# An antibody Fv against the fibronectin type-III domain of exoglucanase A

The starting design is an antibody Fv whose loops rest against the strands and connecting turns of its target, the fibronectin type-III domain of exoglucanase A from Cellulomonas fimi. Nothing here has been assayed: all structures and effects on binding are computed predictions.

Target sequence: VPTGLTAGTTTATSVPLSWTASTDNVAVTGYDVYRGTTLVGTTAATSYTVTGLTPATAYSFTVRAKDAAGNVSAASAAAAATTQSG

Starting design: VH: QVQLVQSGAEVKKPGASVKVSCKAFGYTFLGQAIHWVRQAPGQGLEWVGWILSYTGVTNYAQKFQGRVTMTRDTSISTAYMELSRLRSDDTAVYYCARESEDDDGLAIWGQGTMVTVSS VL: DIQMTQSPSSVSASVGDRVTIACRASESVLALLNWYQQRPGKAPQLLIYAASNLESGVPSRFSGSGSGTDFTLTINSLQPEDFATYYCQQSLTILLTFGGGTKLEIK

Here is the predicted structure of the unmutated complex.
């Protein structure tokens, strides 16, 4: 399970996210990033910037680790962020 | 245009199981969860759970843990909700719903499936 | 689980009236609160997401406000098609919860 999910400085349309790698790194091949219940990105890194967002709008994000077999971890704690006004 | 079409009404006896289907049309992304929400006659909306269409990951409301199973078949863009050990108070309209691509709210709803549990 | 409480449970009003409907969360949901309209015999329809954003196609007489635990849906100048039941729903957590609903009836 990824930990330390935080949102950085937002723009009107984006939210940069970062987190700490899962404690069992040997099996983990990447991370799936969710906005609410929508998968918005996949990355091998421990950061991801969500784009295409509505200005002045609150969002809740979570991240799940995955392995090569396609097994997916429990969701991280949510990180919330509000985009800036346009 | 994204549309969700559900299977037809079911009448079941207590103790049986029911499996409702929800077929997506006009689908452009597989990253969306399919939520299941029920509504007993004259009552409010009650969230049952969701399944992520692409991965099959599920989350269920505590009330339904152990009795509900959600699955999907990505080859035919169809999600399923199965509820076992039915009781009369499971009588409800069962909706599937999903978020739009841009919004966090449940923007797209199926027409509903009436499940009646009676002896 | 975050409990959502709506008030009033029902309200009678006339065409042209201004109506407000309240929703309270048992703990802060920030601005992650949606509103739905359900006409009798129909599936719910999304009206407002993230507390105050109107869904595409929703008339401007609908507005939402609030953050934290207290939220309001306002309908200005009621129309005949607005007589329906309204539900709030929090989207902070991945385990969704709905309010109990507010039925808006013609006076």
């Amino acid at each position: 399970v990824p930990t330390g999910l935080t949102a950085g400085t937002t723009t009107a349309t984006s939210v940069p996210l970062s987190w700490t790698a899962s404690t069992d790194n040997v099996a983990v091949t990447g991370y799936d990033v969710y906005r609410g219940t929508t998968l918005v990105g996949t990355t091998a890194a421990t950061s991801y910037t969500v784009t295409g967002l509505t200005p002045a709008t609150a969002y809740s994000f979570t991240v799940r680790a995955k392995d090569a077999a396609g097994n997916v971890s429990a969701a991280s704690a949510a990180a919330a962020a509000t985009t800036q006004s346009g | 245009q994204v549309q969700l079409v559900q299977s037809g009404a079911e009448v079941k006896k207590p103790g049986a199981s029911v499996k409702v289907s929800c077929k997506a049309f006009g689908y452009t992304f597989l990253g969306q969860a399919i939520h299941w929400v029920r509504q007993a006659p004259g009552q409010g909306l009650e969230w049952v759970g969701w399944i992520l269409s692409y991965t099959g990951v599920t989350n269920y409301a505590q009330k339904f843990q152990g009795r509900v199973t959600m699955t999907r078949d990505t080859s035919i863009s169809t999600a399923y909700m199965e509820l076992s050990r039915l009781r009369s108070d499971d009588t409800a309209v069962y909706y599937c719903a999903r978020e739009s691509e841009d919004d966090d709210g449940l923007a797209i709803w199926g027409q509903g499936t009436m499940v009646t549990v009676s002896s | 689980d975050i409990q959502m409480t709506q008030s009033p449970s029902s309200v009678s009003a006339s065409v042209g009236d201004r109506v407000t409907i309240a929703c309270r969360a048992s703990e802060s949901v920030l601005a992650l609160l949606n509103w739905y309209q359900q006409r009798p015999g129909k599936a719910p329809q999304l009206l407002i997401y993230a507390a105050s954003n109107l869904e595409s196609g929703v008339p401007s007489r609908f507005s939402g406000s609030g953050s934290g635990t207290d939220f309001t849906l306002t309908i200005n100048s009621l129309q005949p098609e607005d007589f329906a039941t309204y539900y709030c729903q929090q989207s902070l957590t991945i385990l969704l919860t709905f309010g109990g609903g507010t039925k808006l009836e013609i006076k």

Residues are numbered sequentially along each chain. Heavy-chain Ala33, His35, Trp50 and Glu99 surround target Thr37, while heavy-chain Gly31 pairs its backbone with that of target Leu39. The acidic CDR-H3 loop lies beside target Arg35, and light-chain Leu32 covers target Ala58, Tyr59 and Ser60. Each mutant is compared with the parent sequence, the best design at that point.

## CDR-H1 and the light-chain loops

Problem: Heavy-chain Ala33 sits against target Thr37, and their backbones share a hydrogen bond. What does A33H do?

Solution: The modelled interface deteriorates sharply, and Ala33 stays. No reliable pose emerges, so new contacts cannot be read. An imidazole ring probably needs more room than this methyl group occupies.

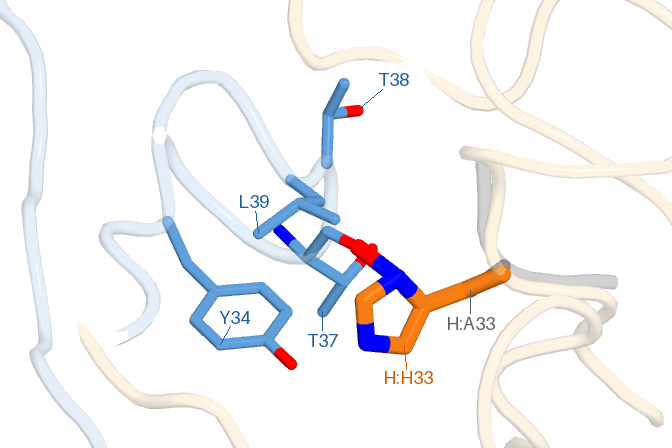
Heavy-chain A33H, with the old side chain gray, the new one orange, and target Tyr34, Thr37, Thr38 and Leu39 blue. These views use one predicted model apiece and draw its polar contacts as dashes; some don't hold up in repeat predictions, and the text doesn't count them.

Problem: Light-chain Leu32 rests on target Ala58, Tyr59 and Ser60, and light-chain Leu92 makes a backbone hydrogen bond to that serine. How does L32H/L92N fare?

Solution: This mutant is expected to be a far weaker binder and is dropped. It cannot be placed on the target with confidence. Two polar replacements may spoil a hydrophobic patch, though either mutation could be responsible.

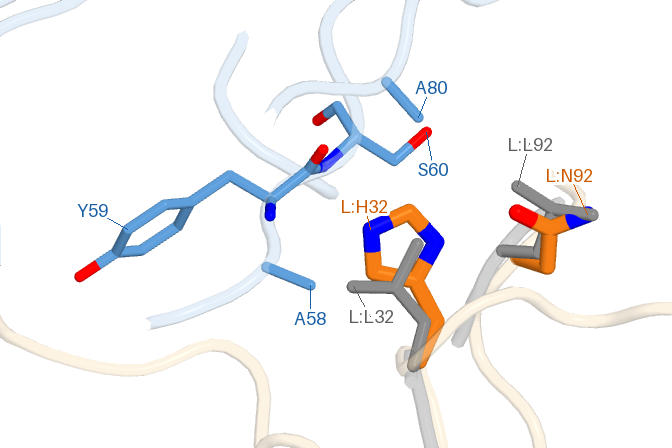
Light-chain L32H/L92N laid onto the parent's pose, with target Ala58, Tyr59, Ser60 and Ala80.

## CDR-H3 beside target Arg35

Problem: Heavy-chain Asp102 only grazes target Arg35 and Tyr59. Does D102Y make a difference?

Solution: The modelled interface is about the same, so Asp102 remains. Tyrosine brushes the same two residues, apparently finding no surface to cover with its ring.

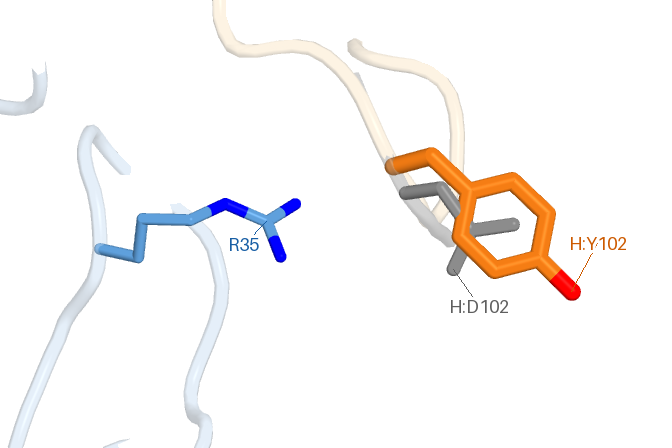
Heavy-chain D102Y beside target Arg35.

Problem: Next door, heavy-chain Asp103 is in faint contact with target Arg35. What follows from D103N?

Solution: The modelled interface improves, and D103N enters the parent sequence. Asn103 and heavy-chain Ser100 both gain backbone hydrogen bonds to target Arg35, while heavy-chain Glu99 settles against target Gly36 and Thr37. Removing a charge at this point in an acidic run may let the loop sit closer.

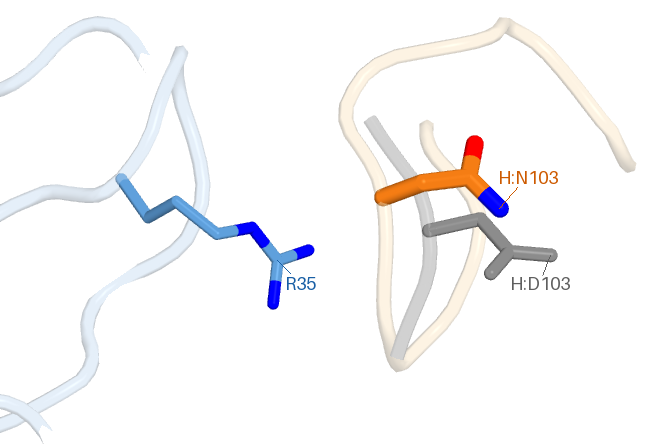
Heavy-chain D103N beside target Arg35.

## The heavy chain along target Arg35 to Leu39

Problem: Heavy-chain Gly31 bonds backbone to backbone with target Leu39, which heavy-chain Tyr54 just reaches. What happens with G31K/Y54F?

Solution: Predicted binding hardly moves, and neither mutation is kept. Lys31 preserves the backbone bond, and Phe54 lies against target Leu39. Both effects may be small, or they may cancel.

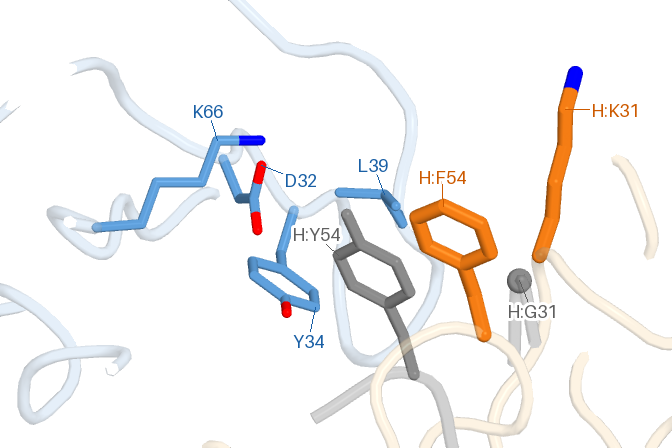
Heavy-chain G31K/Y54F with target Asp32, Tyr34, Leu39 and Lys66.

Problem: Heavy-chain Gly31 still meets target Leu39 through its backbone. What about G31L alone?

Solution: The mutant is expected to be a stronger binder and becomes the parent sequence. Leu31 keeps the hydrogen bond and also packs against target Leu39, a contact that neither glycine nor lysine shows. Burying one leucine against another is the likely benefit.

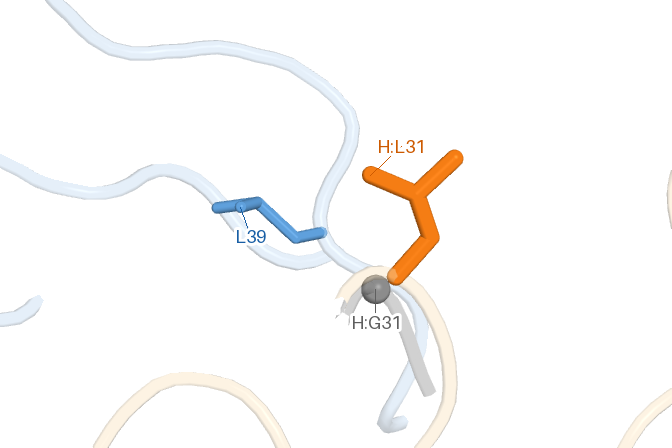
Heavy-chain G31L with target Leu39.

Problem: Heavy-chain Ser100 now only skims target Arg35 and Thr38. How does the interface respond to S100Y?

Solution: It deteriorates in the model, and Ser100 stays. Tyr100 finds no lasting contact. Heavy-chain Glu99 gains a salt bridge to target Arg35, and heavy-chain Asp102 gains hydrogen bonds to target Thr54. However, heavy-chain Gln32, Leu52 and Thr55 lose their respective interactions with target Thr38 (a hydrogen bond), Arg64 and Val72. The bulky ring seems to shift the Fv at the expense of its other heavy-chain loops.

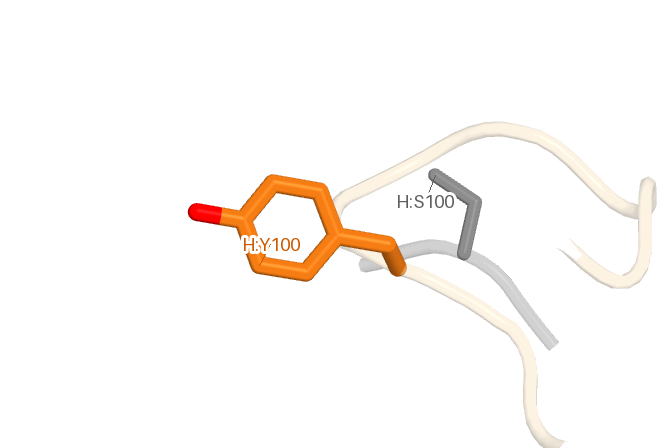
Heavy-chain S100Y, with no target residue near enough to be drawn.

Problem: Heavy-chain Gln32 leans on target Thr38 and hydrogen-bonds to it, while heavy-chain Glu101 has a backbone hydrogen bond to target Arg35. Where does Q32F/E101D lead?

Solution: The modelled interface improves, and both mutations are carried forward. Phe32 packs against target Thr38 without the hydrogen bond, and Asp101 keeps the link to target Arg35. Heavy-chain Ala33 loses its backbone bond to target Thr37. Aromatic packing or the shorter acid could outweigh these losses, but the pair does not reveal which.

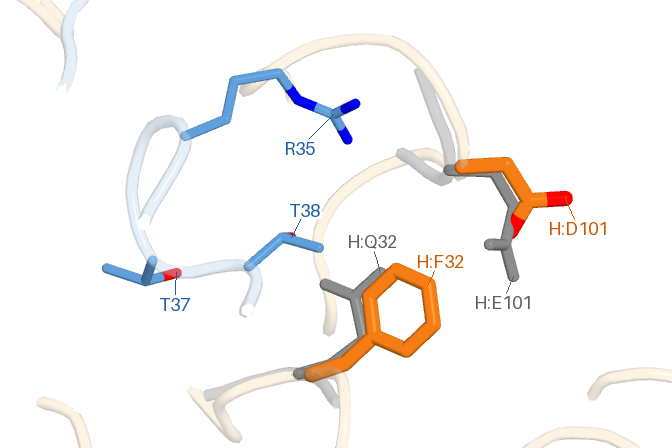
Heavy-chain Q32F/E101D with target Arg35, Thr37 and Thr38.

Problem: Heavy-chain Asp102 lightly touches target Arg35, Thr54 and Tyr59. What is the effect of D102T?

Solution: Binding is predicted to be similar, and the parent sequence stands. Threonine grazes only target Arg35 and Tyr59, probably too loosely for its chemistry to matter.

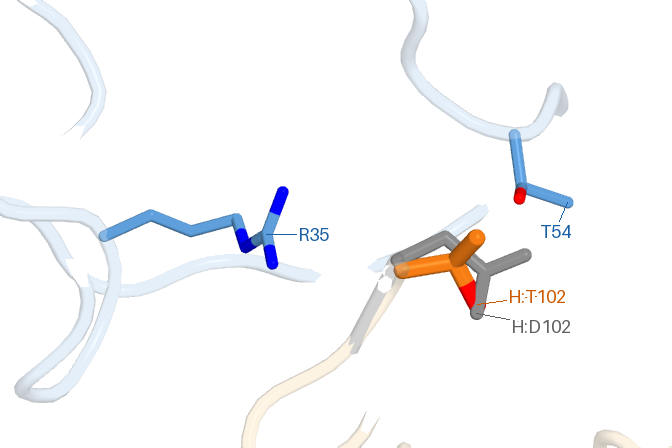
Heavy-chain D102T near target Arg35 and Thr54.

## Target Thr37 and the flanking strands

Problem: Heavy-chain Tyr54 now lies against target Asp32 and Leu39. How does Y54L compare?

Solution: The modelled interface holds roughly level, and Tyr54 is retained. Leucine just reaches target Asp32, Tyr34 and Leu39, and heavy-chain Val57 loses its packing with target Val72. These thinner contacts do not explain the even result.

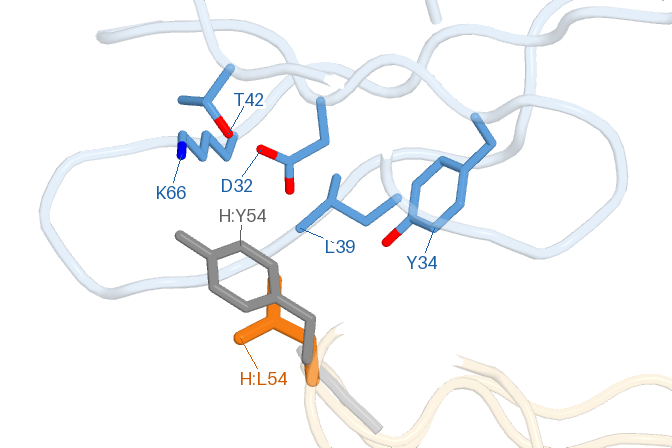
Heavy-chain Y54L among target Asp32, Tyr34, Leu39, Thr42 and Lys66.

Problem: Heavy-chain His35 hydrogen-bonds to target Thr37. Heavy-chain Glu99 rests on target Gly36 and Thr37 and bonds to the backbones and side chains of Thr37 and Thr38. What comes of H35S/E99S?

Solution: A weaker binder is expected, so both mutations are set aside. Ser35 has no stable contact, and Ser99 keeps only a hydrogen bond to target Thr38. Heavy-chain Leu52 gains packing with target Thr37, and heavy-chain Asn103 regains a backbone bond to target Arg35. The serines are probably too short to rebuild the polar network, though their separate costs are unknown.

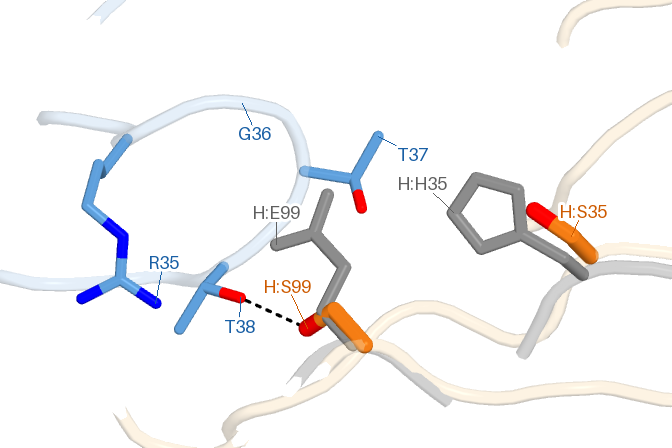
Heavy-chain H35S/E99S with target Arg35, Gly36, Thr37 and Thr38.

Problem: Heavy-chain Tyr54 contacts target Asp32 and Leu39, while light-chain Ala50 scarcely meets target Thr57 and Ala58. What does heavy-chain Y54F/light-chain A50D do?

Solution: The modelled interface deteriorates, and the pair is dropped. Phe54 keeps target Leu39 but loses Asp32. Light-chain Asp50 presses on target Thr57 and Ala58 and bonds to the latter's backbone. Heavy-chain Glu99 gains a salt bridge to target Arg35, and heavy-chain Ser100 and Asp102 gain backbone bonds to target Arg35 and Tyr59, respectively. Stripping water from the new carboxylate may cost more than these contacts repay, but A50D is not tested alone.

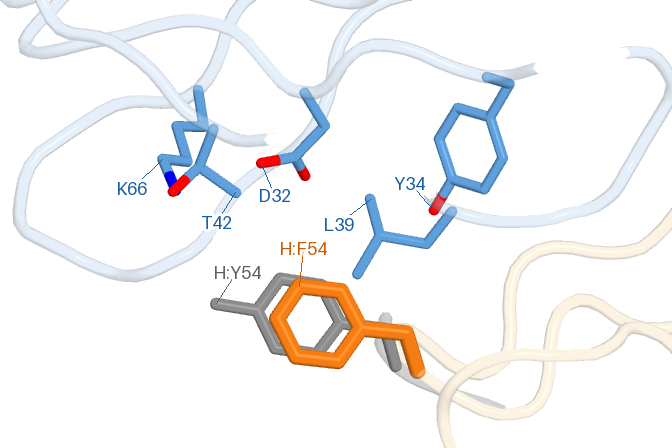
Heavy-chain Y54F with target Asp32, Tyr34, Leu39, Thr42 and Lys66.

Problem: Heavy-chain Phe32 sits against target Thr38. How does F32L turn out?

Solution: This mutant is expected to be a weaker binder, and Phe32 stays. Leucine still meets target Thr38, but heavy-chain Tyr54 loses its packing with target Asp32. The broad ring may support the neighbouring loop in a way that leucine cannot.

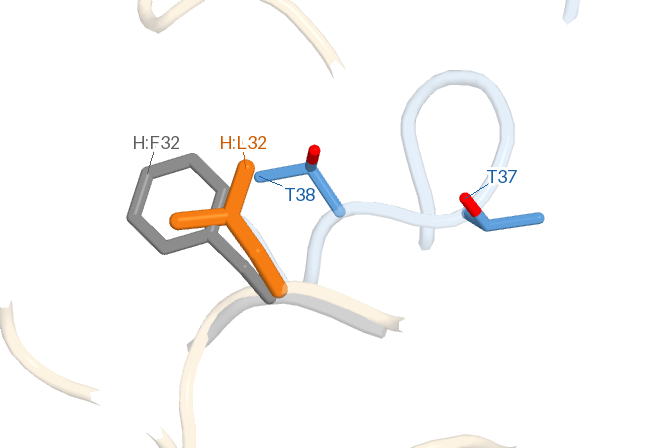
Heavy-chain F32L with target Thr37 and Thr38.

## The tip of CDR-H3

Problem: Heavy-chain Asp104, salt-bridged to target Arg35 in the starting design, now only brushes target Gly36. What does D104G change?

Solution: The modelled interface fares much the same, and Asp104 remains. Glycine makes no persistent contact, while heavy-chain Asp102 gains a backbone bond to target Tyr59. With the salt bridge already absent, there is probably little to lose.

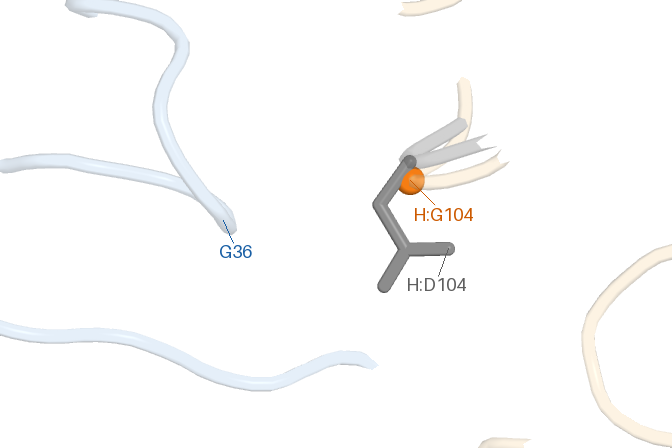
Heavy-chain D104G near target Gly36.

Problem: Heavy-chain Asp101 makes a backbone hydrogen bond to target Arg35. What should we expect of D101N?

Solution: Predicted binding stays about level, and the mutation is not adopted. Asparagine makes the same bond, which presumably has no need of a charged side chain.

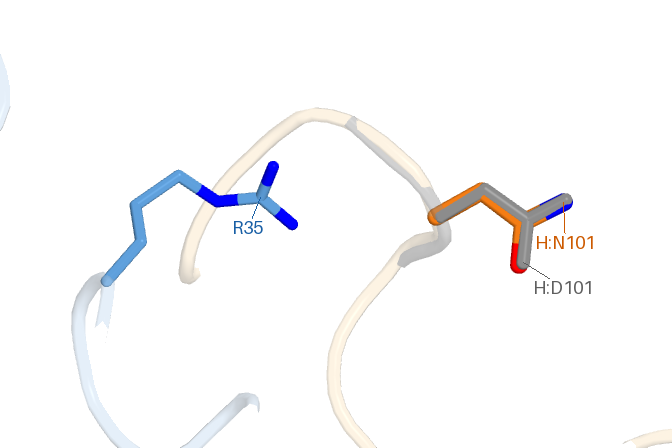
Heavy-chain D101N beside target Arg35.

Problem: Heavy-chain Asp102 still skims target Arg35, Thr54 and Tyr59. How does D102Y behave in the present parent sequence?

Solution: Again the modelled interface is essentially unchanged, and Asp102 stays. The ring only grazes target Arg35 and Tyr59, so the intervening mutations seem to offer it no new partner.

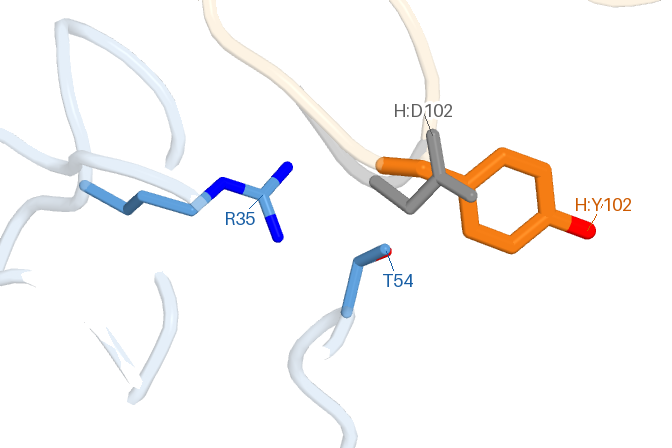
Heavy-chain D102Y near target Arg35 and Thr54.

Problem: Heavy-chain Asn103 is now in only light contact with target Arg35. What results from N103S?

Solution: A comparable binder is expected, and Asn103 is retained. Serine touches target Arg35 just as lightly, and heavy-chain Ser100 regains its backbone bond to that arginine. This suggests that D103N helps by removing a charge more than by supplying an amide.

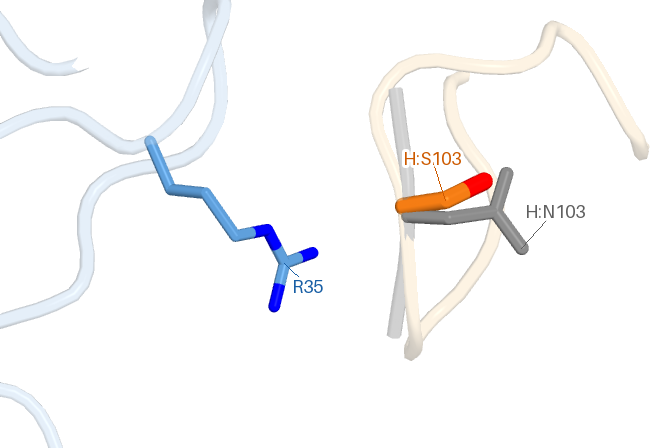
Heavy-chain N103S beside target Arg35.

## The whole interface

The best design of the series carries heavy-chain G31L/Q32F/E101D/D103N. Its interface is predicted with confidence, and it is expected to be a far stronger binder than the starting design.

Final design: VH: QVQLVQSGAEVKKPGASVKVSCKAFGYTFLLFAIHWVRQAPGQGLEWVGWILSYTGVTNYAQKFQGRVTMTRDTSISTAYMELSRLRSDDTAVYYCARESDDNDGLAIWGQGTMVTVSS VL: DIQMTQSPSSVSASVGDRVTIACRASESVLALLNWYQQRPGKAPQLLIYAASNLESGVPSRFSGSGSGTDFTLTINSLQPEDFATYYCQQSLTILLTFGGGTKLEIK

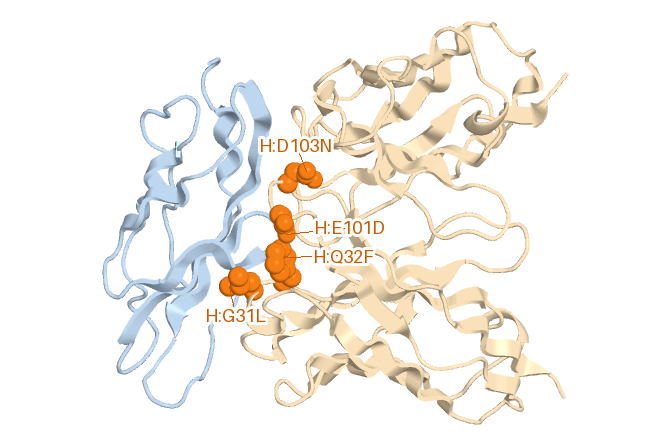
The final complex, with the target pale blue, the binder pale orange, and side chains that differ from the start as orange spheres.

The predictions favor a binder centred on the target's stretch from Arg35 to Leu39. Around target Thr37 and Thr38, they favor a small heavy-chain Ala33 and the polar reach of the heavy-chain His35 and Glu99 pair, with heavy-chain Trp50 packed alongside but never varied. Hydrophobic side chains flank this core: heavy-chain Leu31 on target Leu39, aromatic heavy-chain Phe32 on target Thr38, and light-chain Leu32 and Leu92, tested only together, by target Ala58 to Ser60.

In the heavy chain, a small neutral polar residue is preferred at 103, while 54, 101, 102 and 104 show some latitude. The predictions argue against bulk at heavy-chain 33 or 100, shortening heavy-chain 35 and 99 together, making both light-chain leucines polar and, less certainly, placing an acid at light-chain 50.